# Nanobody substitutions on a helical surface of a HepT-like protein

The binder covers a mostly helical surface of the HepT-like ribonuclease domain-containing protein from Brevibacterium. Acidic and basic side chains share this surface with small polar and aliphatic ones.

Target sequence: MDFDRANIRTELRAILRRTQSVAATAREEFSDGTASYDIAGIAIIRLASLTERAEFAIWMKLLTKDEVLSIRATRNIVAHAGYASMDDDRFWDTVTKRVPELIERLLSSEE

Starting nanobody sequence: ELQLVESGGGLVQAGGSLTVSCAASGFTLDRYNMHWSRQAPGKERELVATIFIFGFTKYADTVKGRFTISRDNAKNTLYLQMNSLKPEDTAMYYCARPQQRDSDKLYWGQGTQVTVSG

Modelled complex:
């Protein structure tokens, strides 16, 4: 058994569940200081961290350089409040639509 | 075939505003991190602004707060709104897209000239 692959897939599924829990809330309740906003931030931070692990290399082949750069740029906004005001509509779309589609692509590649 | 066609450049007074556009064909804009760069006479080309696939933006310190990059995916067009223009912003402005999925090389348009007087 490849424990690294199993651990990475488990983390991907955990991130996907976070994005799904955000999507189950109302967009109107999605703003700084809410639980869904914090969960969205954690999902992005954990996804960006995965792209930086050596054991994620096989999944990196399924991502374009621009997708990786976009994930990391979003993490920088989430983690550093002083860069710019977060665009909450873009953040919502990223977490509820773009990230889940990306994760589903990654998970389907080895099944 | 891939094409990037910049337009909207011209002469503007210092303190004024101008929007330049980049019409893209042969690819879908929101599948790439798109860039605006500029080159002033006798200077190296410099990155001005980036719009990432997810729609977030990043700017050079020299233009931050004055310039806004955006895109209209329905028109497949990239924009740069330039406010509070200074003579130092005088340059040829180019839009750019990565040449390949994993390449650091960029496709460039022909450029549009922006000249700020005063």
């Amino acid at each position: 058994m490849d424990f690294d692959r199993a651990n990475i897939r488990t983390e991907l599924r955990a991130i996907l569940r976070r994005t799904q829990s955000v999507a189950a809330t109302a967009r109107e309740e999605f703003s700084d200081g809410t639980a869904s906003y914090d969960i969205a931030g954690i999902a992005i931070i954990r996804l960006a961290s995965l792209t930086e692990r050596a054991e994620f290399a096989i999944w990196m082949k399924l991502l374009t350089k621009d997708e990786v750069l976009s994930i990391r740029a979003t993490r920088n906004i989430v983690a550093h409040a002083g860069y710019a005001s977060m665009d909450d509509d873009r953040f919502w779309d990223t977490v509820t639509k773009r990230v889940p589609e990306l994760i589903e692509r990654l998970l389907s590649s080895e099944e | 075939e891939l094409q990037l066609v910049e337009s909207g450049g011209g002469l503007v007074q210092a303190g004024g505003s101008l929007t330049v556009s980049c019409a893209a064909s042969g690819f879908t804009l929101d599948r790439y991190n798109m860039h605006w760069s500029r080159q002033a006479p006798g200077k190296e080309r410099e990155l001005v602004a980036t719009i990432f696939i997810f729609g977030f933006t990043k700017y050079a310190d020299t233009v931050k707060g004055r310039f806004t990059i955006s895109r209209d995916n329905a028109k497949n067009t990239l924009y740069l709104q330039m406010n509070s223009l200074k003579p130092e912003d005088t340059a040829m402005y180019y839009c750019a897209r990565p040449q390949q999925r994993d390449s650091d090389k960029l496709y460039w348009g022909q450029g549009t000239q922006v000249t700020v007087s005063g």

Numbering is sequential along each chain and follows no antibody scheme. Every structure here is modelled, and every outcome reflects how a prediction rates the interface, with nothing measured.

In the starting design, the binder's CDR2 loop lies along the target helix from Asp66 to Ile77 and reaches across to target Arg90, Thr94 and Arg98. CDR1 and CDR3 both meet target Asp66.

## Trial 1: I53L

Binder Ile53, in CDR2, rests against target Asp66 and Glu67. With leucine in its place, predicted binding is essentially unchanged, and the starting design stays. The variant cannot be placed reliably on the target, so its contacts are unknown.

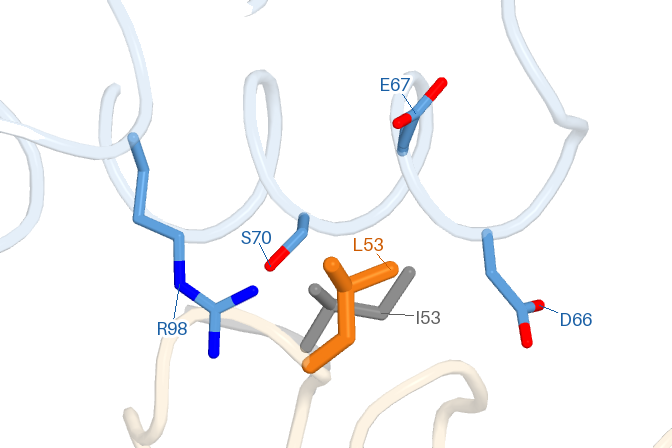
I53L near target Asp66, Glu67, Ser70 and Arg98, with the old side chain gray, the new one orange and target residues blue. Dashes in these pictures mark polar contacts in a single prediction; the description keeps to bonds found in a majority of the models.

## Trial 2: N33S

Binder Asn33, in CDR1, touches target Asp66 and hydrogen-bonds with it. Serine is predicted to diminish binding and is not kept. No dependable pose emerges, though the shorter side chain may cover Asp66 less well.

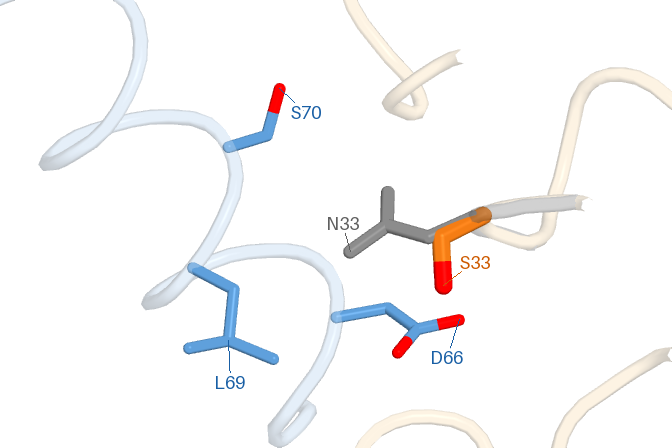
N33S laid onto the earlier design's pose, with target Asp66, Leu69 and Ser70.

## Trial 3: I53V

This substitution trims one carbon from binder Ile53, beside target Asp66 and Glu67. Computed binding goes up sharply, making this the best design so far.

Val53 keeps both neighbors, adds target Ser70 and forms a backbone hydrogen bond to target Arg98. In CDR1, Asp30 gains a backbone bond to the same arginine, and Arg31 bonds to the backbone of target Leu62. Binder Phe52 leaves target Leu69 and Ser70. The smaller residue seems to let the nanobody settle differently, with more reliance on CDR1.

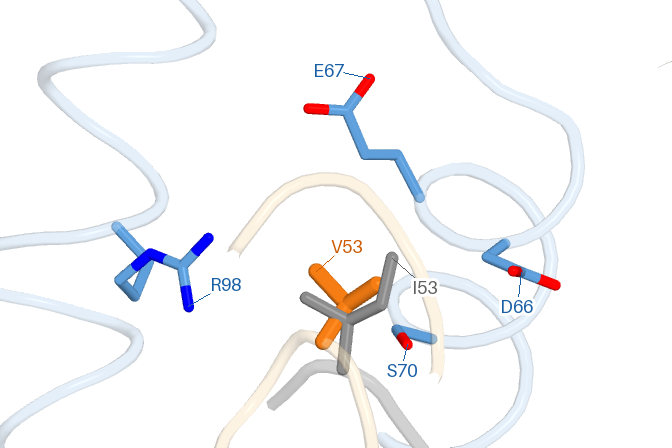
I53V with target Asp66, Glu67, Ser70 and Arg98.

## Trial 4: R31Y

Binder Arg31 forms a salt bridge with target Glu67, hydrogen-bonds to target Leu62 and Thr64, and lies against the like-charged target Arg105. The tyrosine variant is a far poorer predicted binder and is dropped. Its placement is uncertain, but a neutral ring cannot replace the salt bridge, which may explain part of the loss.

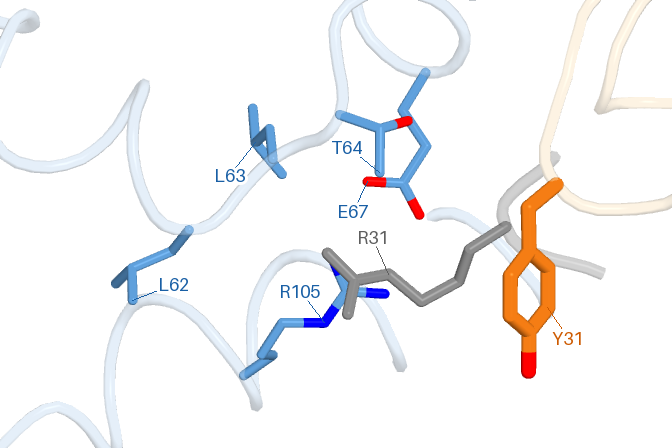
R31Y with target Leu62, Thr64, Glu67 and Arg105.

## Trial 5: R31T

Threonine puts a short polar group where binder Arg31 reaches target Leu62, Thr64 and Glu67. Predicted binding is greatly reduced, so arginine stays. Thr31 makes no lasting contact, and neighboring Asp30 loses its backbone bond to target Arg98. Binder Phe52 and Phe54 gain contacts with the helix, apparently too little to compensate.

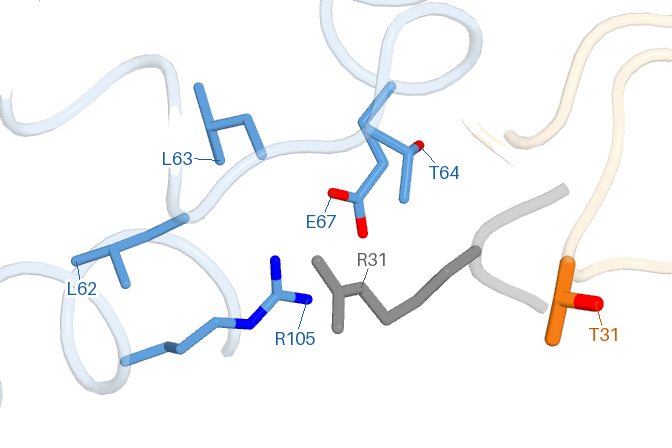
R31T with target Leu62, Thr64, Glu67 and Arg105.

## Trial 6: Y32H/F54L/G55D

Binder Tyr32 touches target Thr64, binder Phe54 sits among target Ser70, Ile71, Thr94 and Arg98, and the backbone of binder Gly55 bonds to target Arg90. The triple variant is inferior by the score and is set aside.

His32 only grazes the target, while Leu54 keeps the ring's neighbors and adds target Val99. Asp55 meets target Arg98 but also approaches target Asp93. Repulsion between the acids is a plausible cost, though no substitution is tested alone.

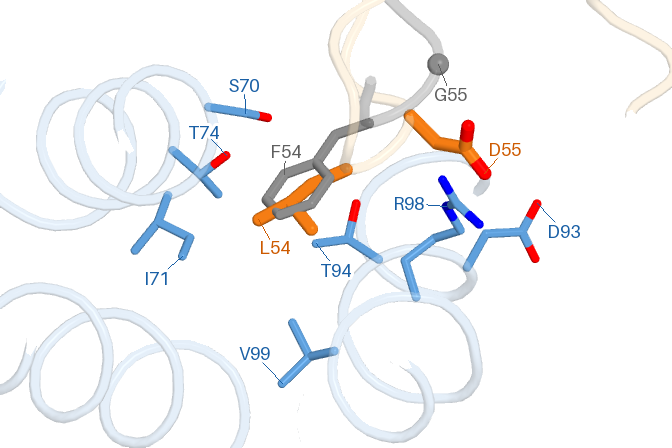
F54L and G55D with target Ser70, Ile71, Asp93, Thr94, Arg98 and Val99.

## Trial 7: D30E

Binder Asp30 holds target Arg98 through a salt bridge and a backbone hydrogen bond. With glutamate, computed binding goes down steeply, and aspartate is retained. There is no trustworthy pose to inspect. Since the charge is the same, side-chain length probably matters here.

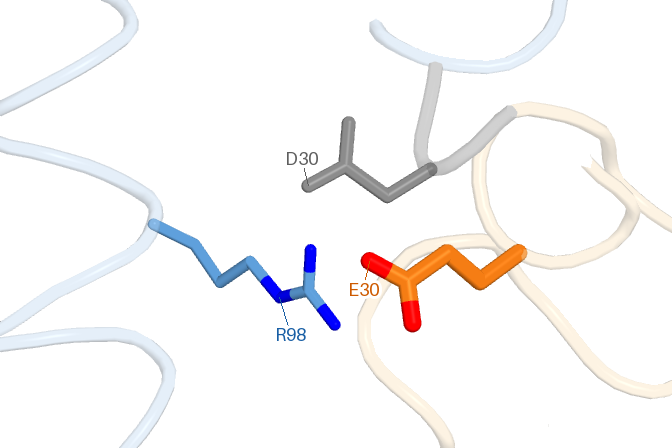
D30E beside target Arg98.

## Trial 8: N33V/V53I/F56V

Binder Asn33 bonds to target Asp66, binder Val53 contacts target Asp66, Glu67, Ser70 and Arg98, and binder Phe56 leans on target Asp87 and Arg90. The combination is far inferior by the score and is not carried forward.

Val33 keeps the backbone bond to Asp66 but lacks the side-chain one. Ile53 makes a backbone bond to Ser70, and Val56 lies against target Ala73, Thr74 and Ile77. Binder Arg31 lets go of target Leu62 and Thr64. Weaker CDR1 anchoring may contribute, but the three effects cannot be separated.

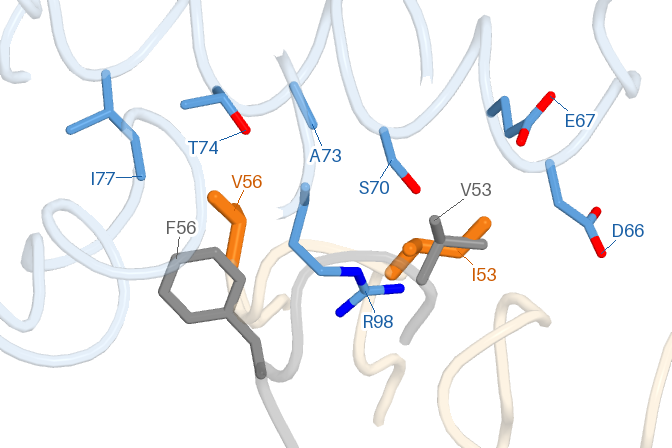
V53I and F56V with target Asp66, Glu67, Ser70, Ala73, Thr74 and Ile77.

## Trial 9: R31S/N33I/Q100S

Binder Arg31 and Asn33 make polar contacts with target Glu67 and Asp66 respectively, while Gln100 in CDR3 brushes target Leu63 to Lys65. Replacing all three is predicted to diminish binding severely, and the variant is dropped. Its pose is unresolved. Given the earlier results at position 31, losing arginine could be enough, so little can be inferred about the other two.

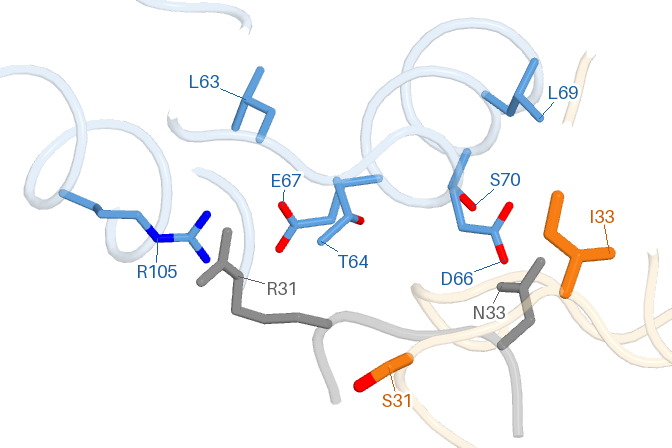
R31S and N33I with target Thr64, Asp66, Glu67, Leu69 and Arg105.

## Trial 10: P98S

Binder Pro98, in CDR3, makes only glancing contact with target Asp66. With serine, predicted binding is improved, and the best design so far now carries I53V/P98S. Ser98 hydrogen-bonds to Asp66. The likely benefit is a donor for the acidic group, which proline cannot supply.

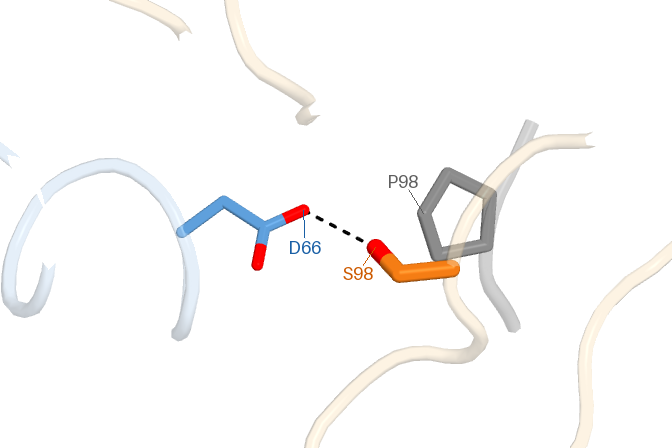
P98S beside target Asp66.

## Trial 11: V53I

Isoleucine returns in place of binder Val53, which touches target Asp66, Glu67 and Ser70 and bonds to target Arg98. The result is a poorer predicted binder, so valine stays. Ile53 contacts only the two acids, and binder Arg31 loses its bonds to target Leu62 and Thr64. This roughly reverses trial 3, suggesting that those CDR1 contacts depend on the smaller residue.

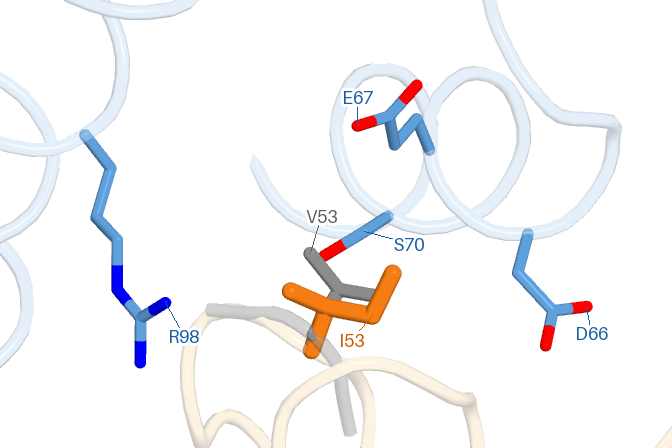
V53I with target Asp66, Glu67, Ser70 and Arg98.

## Trial 12: D30W/Y32N/F56Y

Binder Asp30 pairs with target Arg98, binder Tyr32 touches target Thr64, and binder Phe56 rests on target Met86, Asp87 and Arg90. Computed binding goes down a long way, and none of the substitutions is kept. Loss of the Asp30 salt bridge is one candidate cause, but three changes and no reliable pose leave the question open.

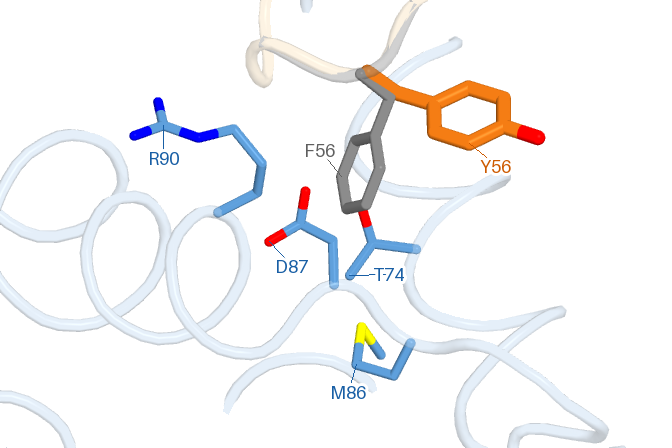
F56Y laid onto the earlier design's pose, with target Thr74, Met86, Asp87 and Arg90.

## Trial 13: R31K

Lysine keeps the positive charge of binder Arg31, the partner of target Leu62, Thr64 and Glu67. Predicted binding is reduced, and arginine remains. Lys31 finds no stable partner, and binder Tyr32 leaves Thr64. Charge alone appears insufficient in this arrangement, perhaps because arginine's longer, forked side chain can make several hydrogen bonds at once.

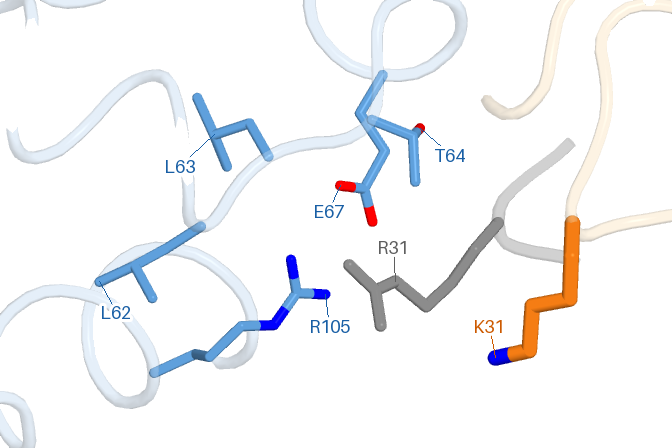
R31K with target Leu62, Thr64, Glu67 and Arg105.

## Trial 14: N33I/V53I/F56V

Binder Asn33 bonds to target Asp66, binder Val53 sits by target Asp66, Glu67, Ser70 and Arg98, and binder Phe56 covers target Met86, Asp87 and Arg90. Together the substitutions are predicted to boost binding, and this becomes the best design so far.

Ile33 keeps the backbone bond to Asp66 and reaches target Leu69. Ile53 forms a backbone bond to Ser70, and Val56 fits against target Ala73, Thr74 and Ile77. Binder Phe52 gains contact with Ser70 and Ala73, while binder Arg31 releases target Leu62 and Thr64. Nonpolar contact along the helix seems to replace that polar anchor.

The variant in trial 8 differs only in having Val33 and Pro98. Isoleucine's extra reach, the Ser98 hydrogen bond or both may therefore account for the opposite outcomes.

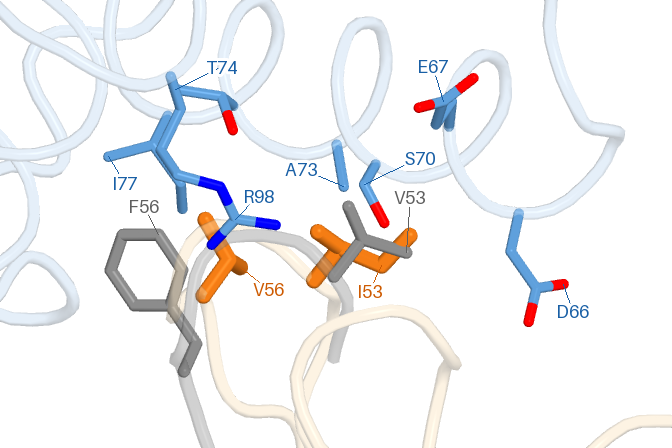
V53I and F56V with target Asp66, Glu67, Ser70, Ala73, Thr74 and Ile77.

## Trial 15: R31N/K58E/Q100G

Binder Arg31 now merely lies near the like-charged target Arg98. Binder Lys58 has no persistent contact, and binder Gln100 touches target Asp66. Predicted binding is about the same after the three substitutions, which are not adopted.

Asn31 hydrogen-bonds to Arg98, Glu58 and Gly100 hold no steady contacts, and binder Arg101 bonds to the backbone of target Lys61 and Leu63. Arginine at 31 seems dispensable in this pose, although gains and losses could be cancelling.

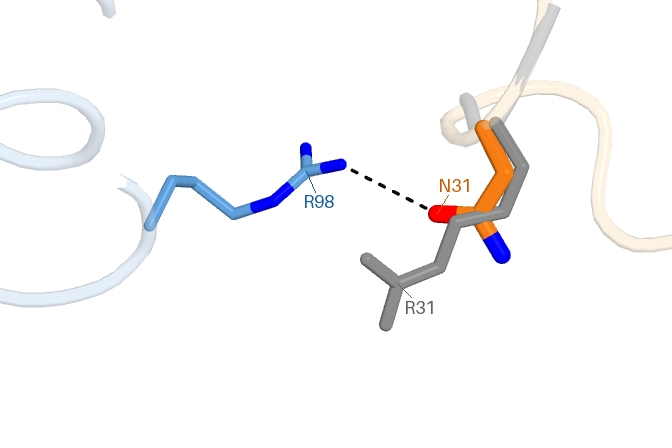
R31N beside target Arg98.

## Trial 16: V56L

Binder Val56 nestles against target Ala73, Thr74 and Ile77. Leucine makes a much poorer predicted binder, so valine is retained. Leu56 still meets Ala73 and Ile77 but loses Thr74. Valine's compact, beta-branched shape may suit this patch, though that contact change hardly explains so large a drop.

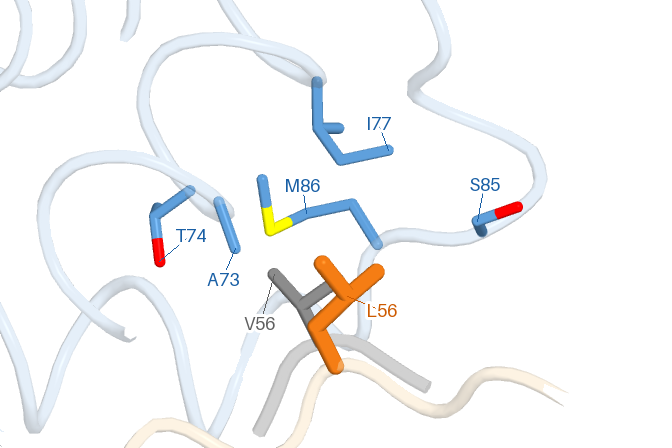
V56L with target Ala73, Thr74, Ile77, Ser85 and Met86.

## Trial 17: R31K/I33L/V56L

Binder Arg31 is near target Arg98, binder Ile33 touches target Asp66 and Leu69, and binder Val56 meets target Ala73, Thr74 and Ile77. The variant is far inferior by the score and is discarded. Lys31 and Leu33 keep their predecessors' neighbors, while Leu56 again misses Thr74. V56L causes a large loss alone and could account for this one.

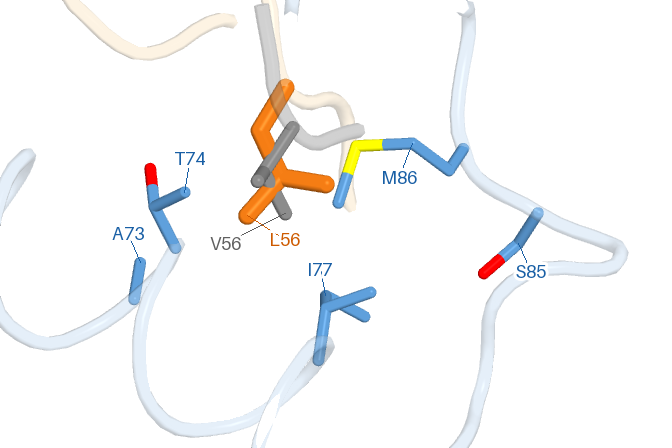
V56L alongside target Ala73, Thr74, Ile77, Ser85 and Met86.

## Trial 18: Q100S

Binder Gln100 lies against target Asp66. With serine, computed binding holds roughly level, and the best design so far stands. Ser100 has no lasting contact, while binder Arg101 gains contact with target Thr64 and a backbone bond with target Lys65. The glutamine contact is probably minor, or is offset by these additions.

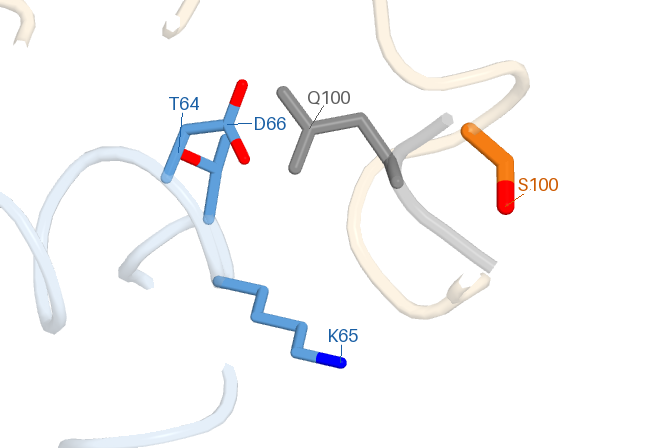
Q100S with target Thr64, Lys65 and Asp66.

## The best design overall

The design from trial 14 ranks highest. It differs from the start by N33I/F56V/P98S, is a far better predicted binder, and has a confidently modelled interface.

Final sequence: ELQLVESGGGLVQAGGSLTVSCAASGFTLDRYIMHWSRQAPGKERELVATIFIFGVTKYADTVKGRFTISRDNAKNTLYLQMNSLKPEDTAMYYCARSQQRDSDKLYWGQGTQVTVSG

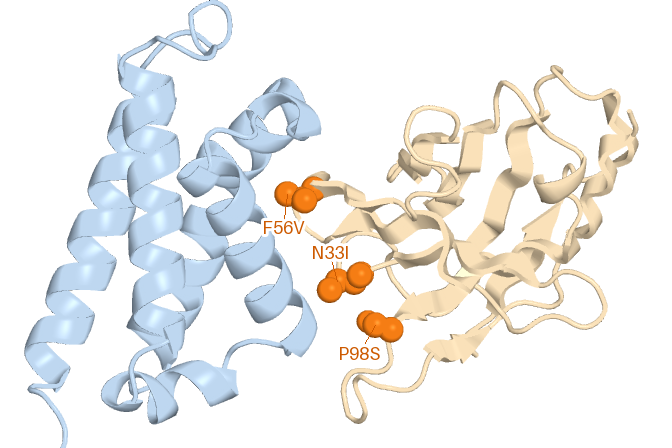
The final complex, with the target pale blue, the binder pale orange and side chains that differ from the start as orange spheres.

## What this target wants from a binder

The predictions favor a nonpolar strip along the target helix from Asp66 to Ile77. Binder Ile33 and Phe52 meet target Leu69, binder Ile53 covers target Asp66, Glu67 and Ser70, and binder Phe54 spans from target Ser70 and Ile71 to Thr94 and Arg98. A compact valine at binder position 56 completes the strip, and leucine there is strongly disfavored.

Polar contacts flank the strip. Target Asp66 takes hydrogen bonds from binder Ser98 and the backbone of binder residue 33. Target Arg98 pairs with binder Asp30, where even glutamate fares badly in the one setting tested. Binder position 100 appears tolerant, while an acid at 55, near target Asp93, is a possible liability.

Other preferences depend on context. With binder Asn33 and Phe56, the predictions favor Val53, and Arg31 over tyrosine, threonine or lysine. With Ile33, Val56 and Ser98, Ile53 is accommodated and Arg31 seems to matter much less. These positions are best judged together, because a substitution that lowers predicted binding alone can belong to a combination that raises it.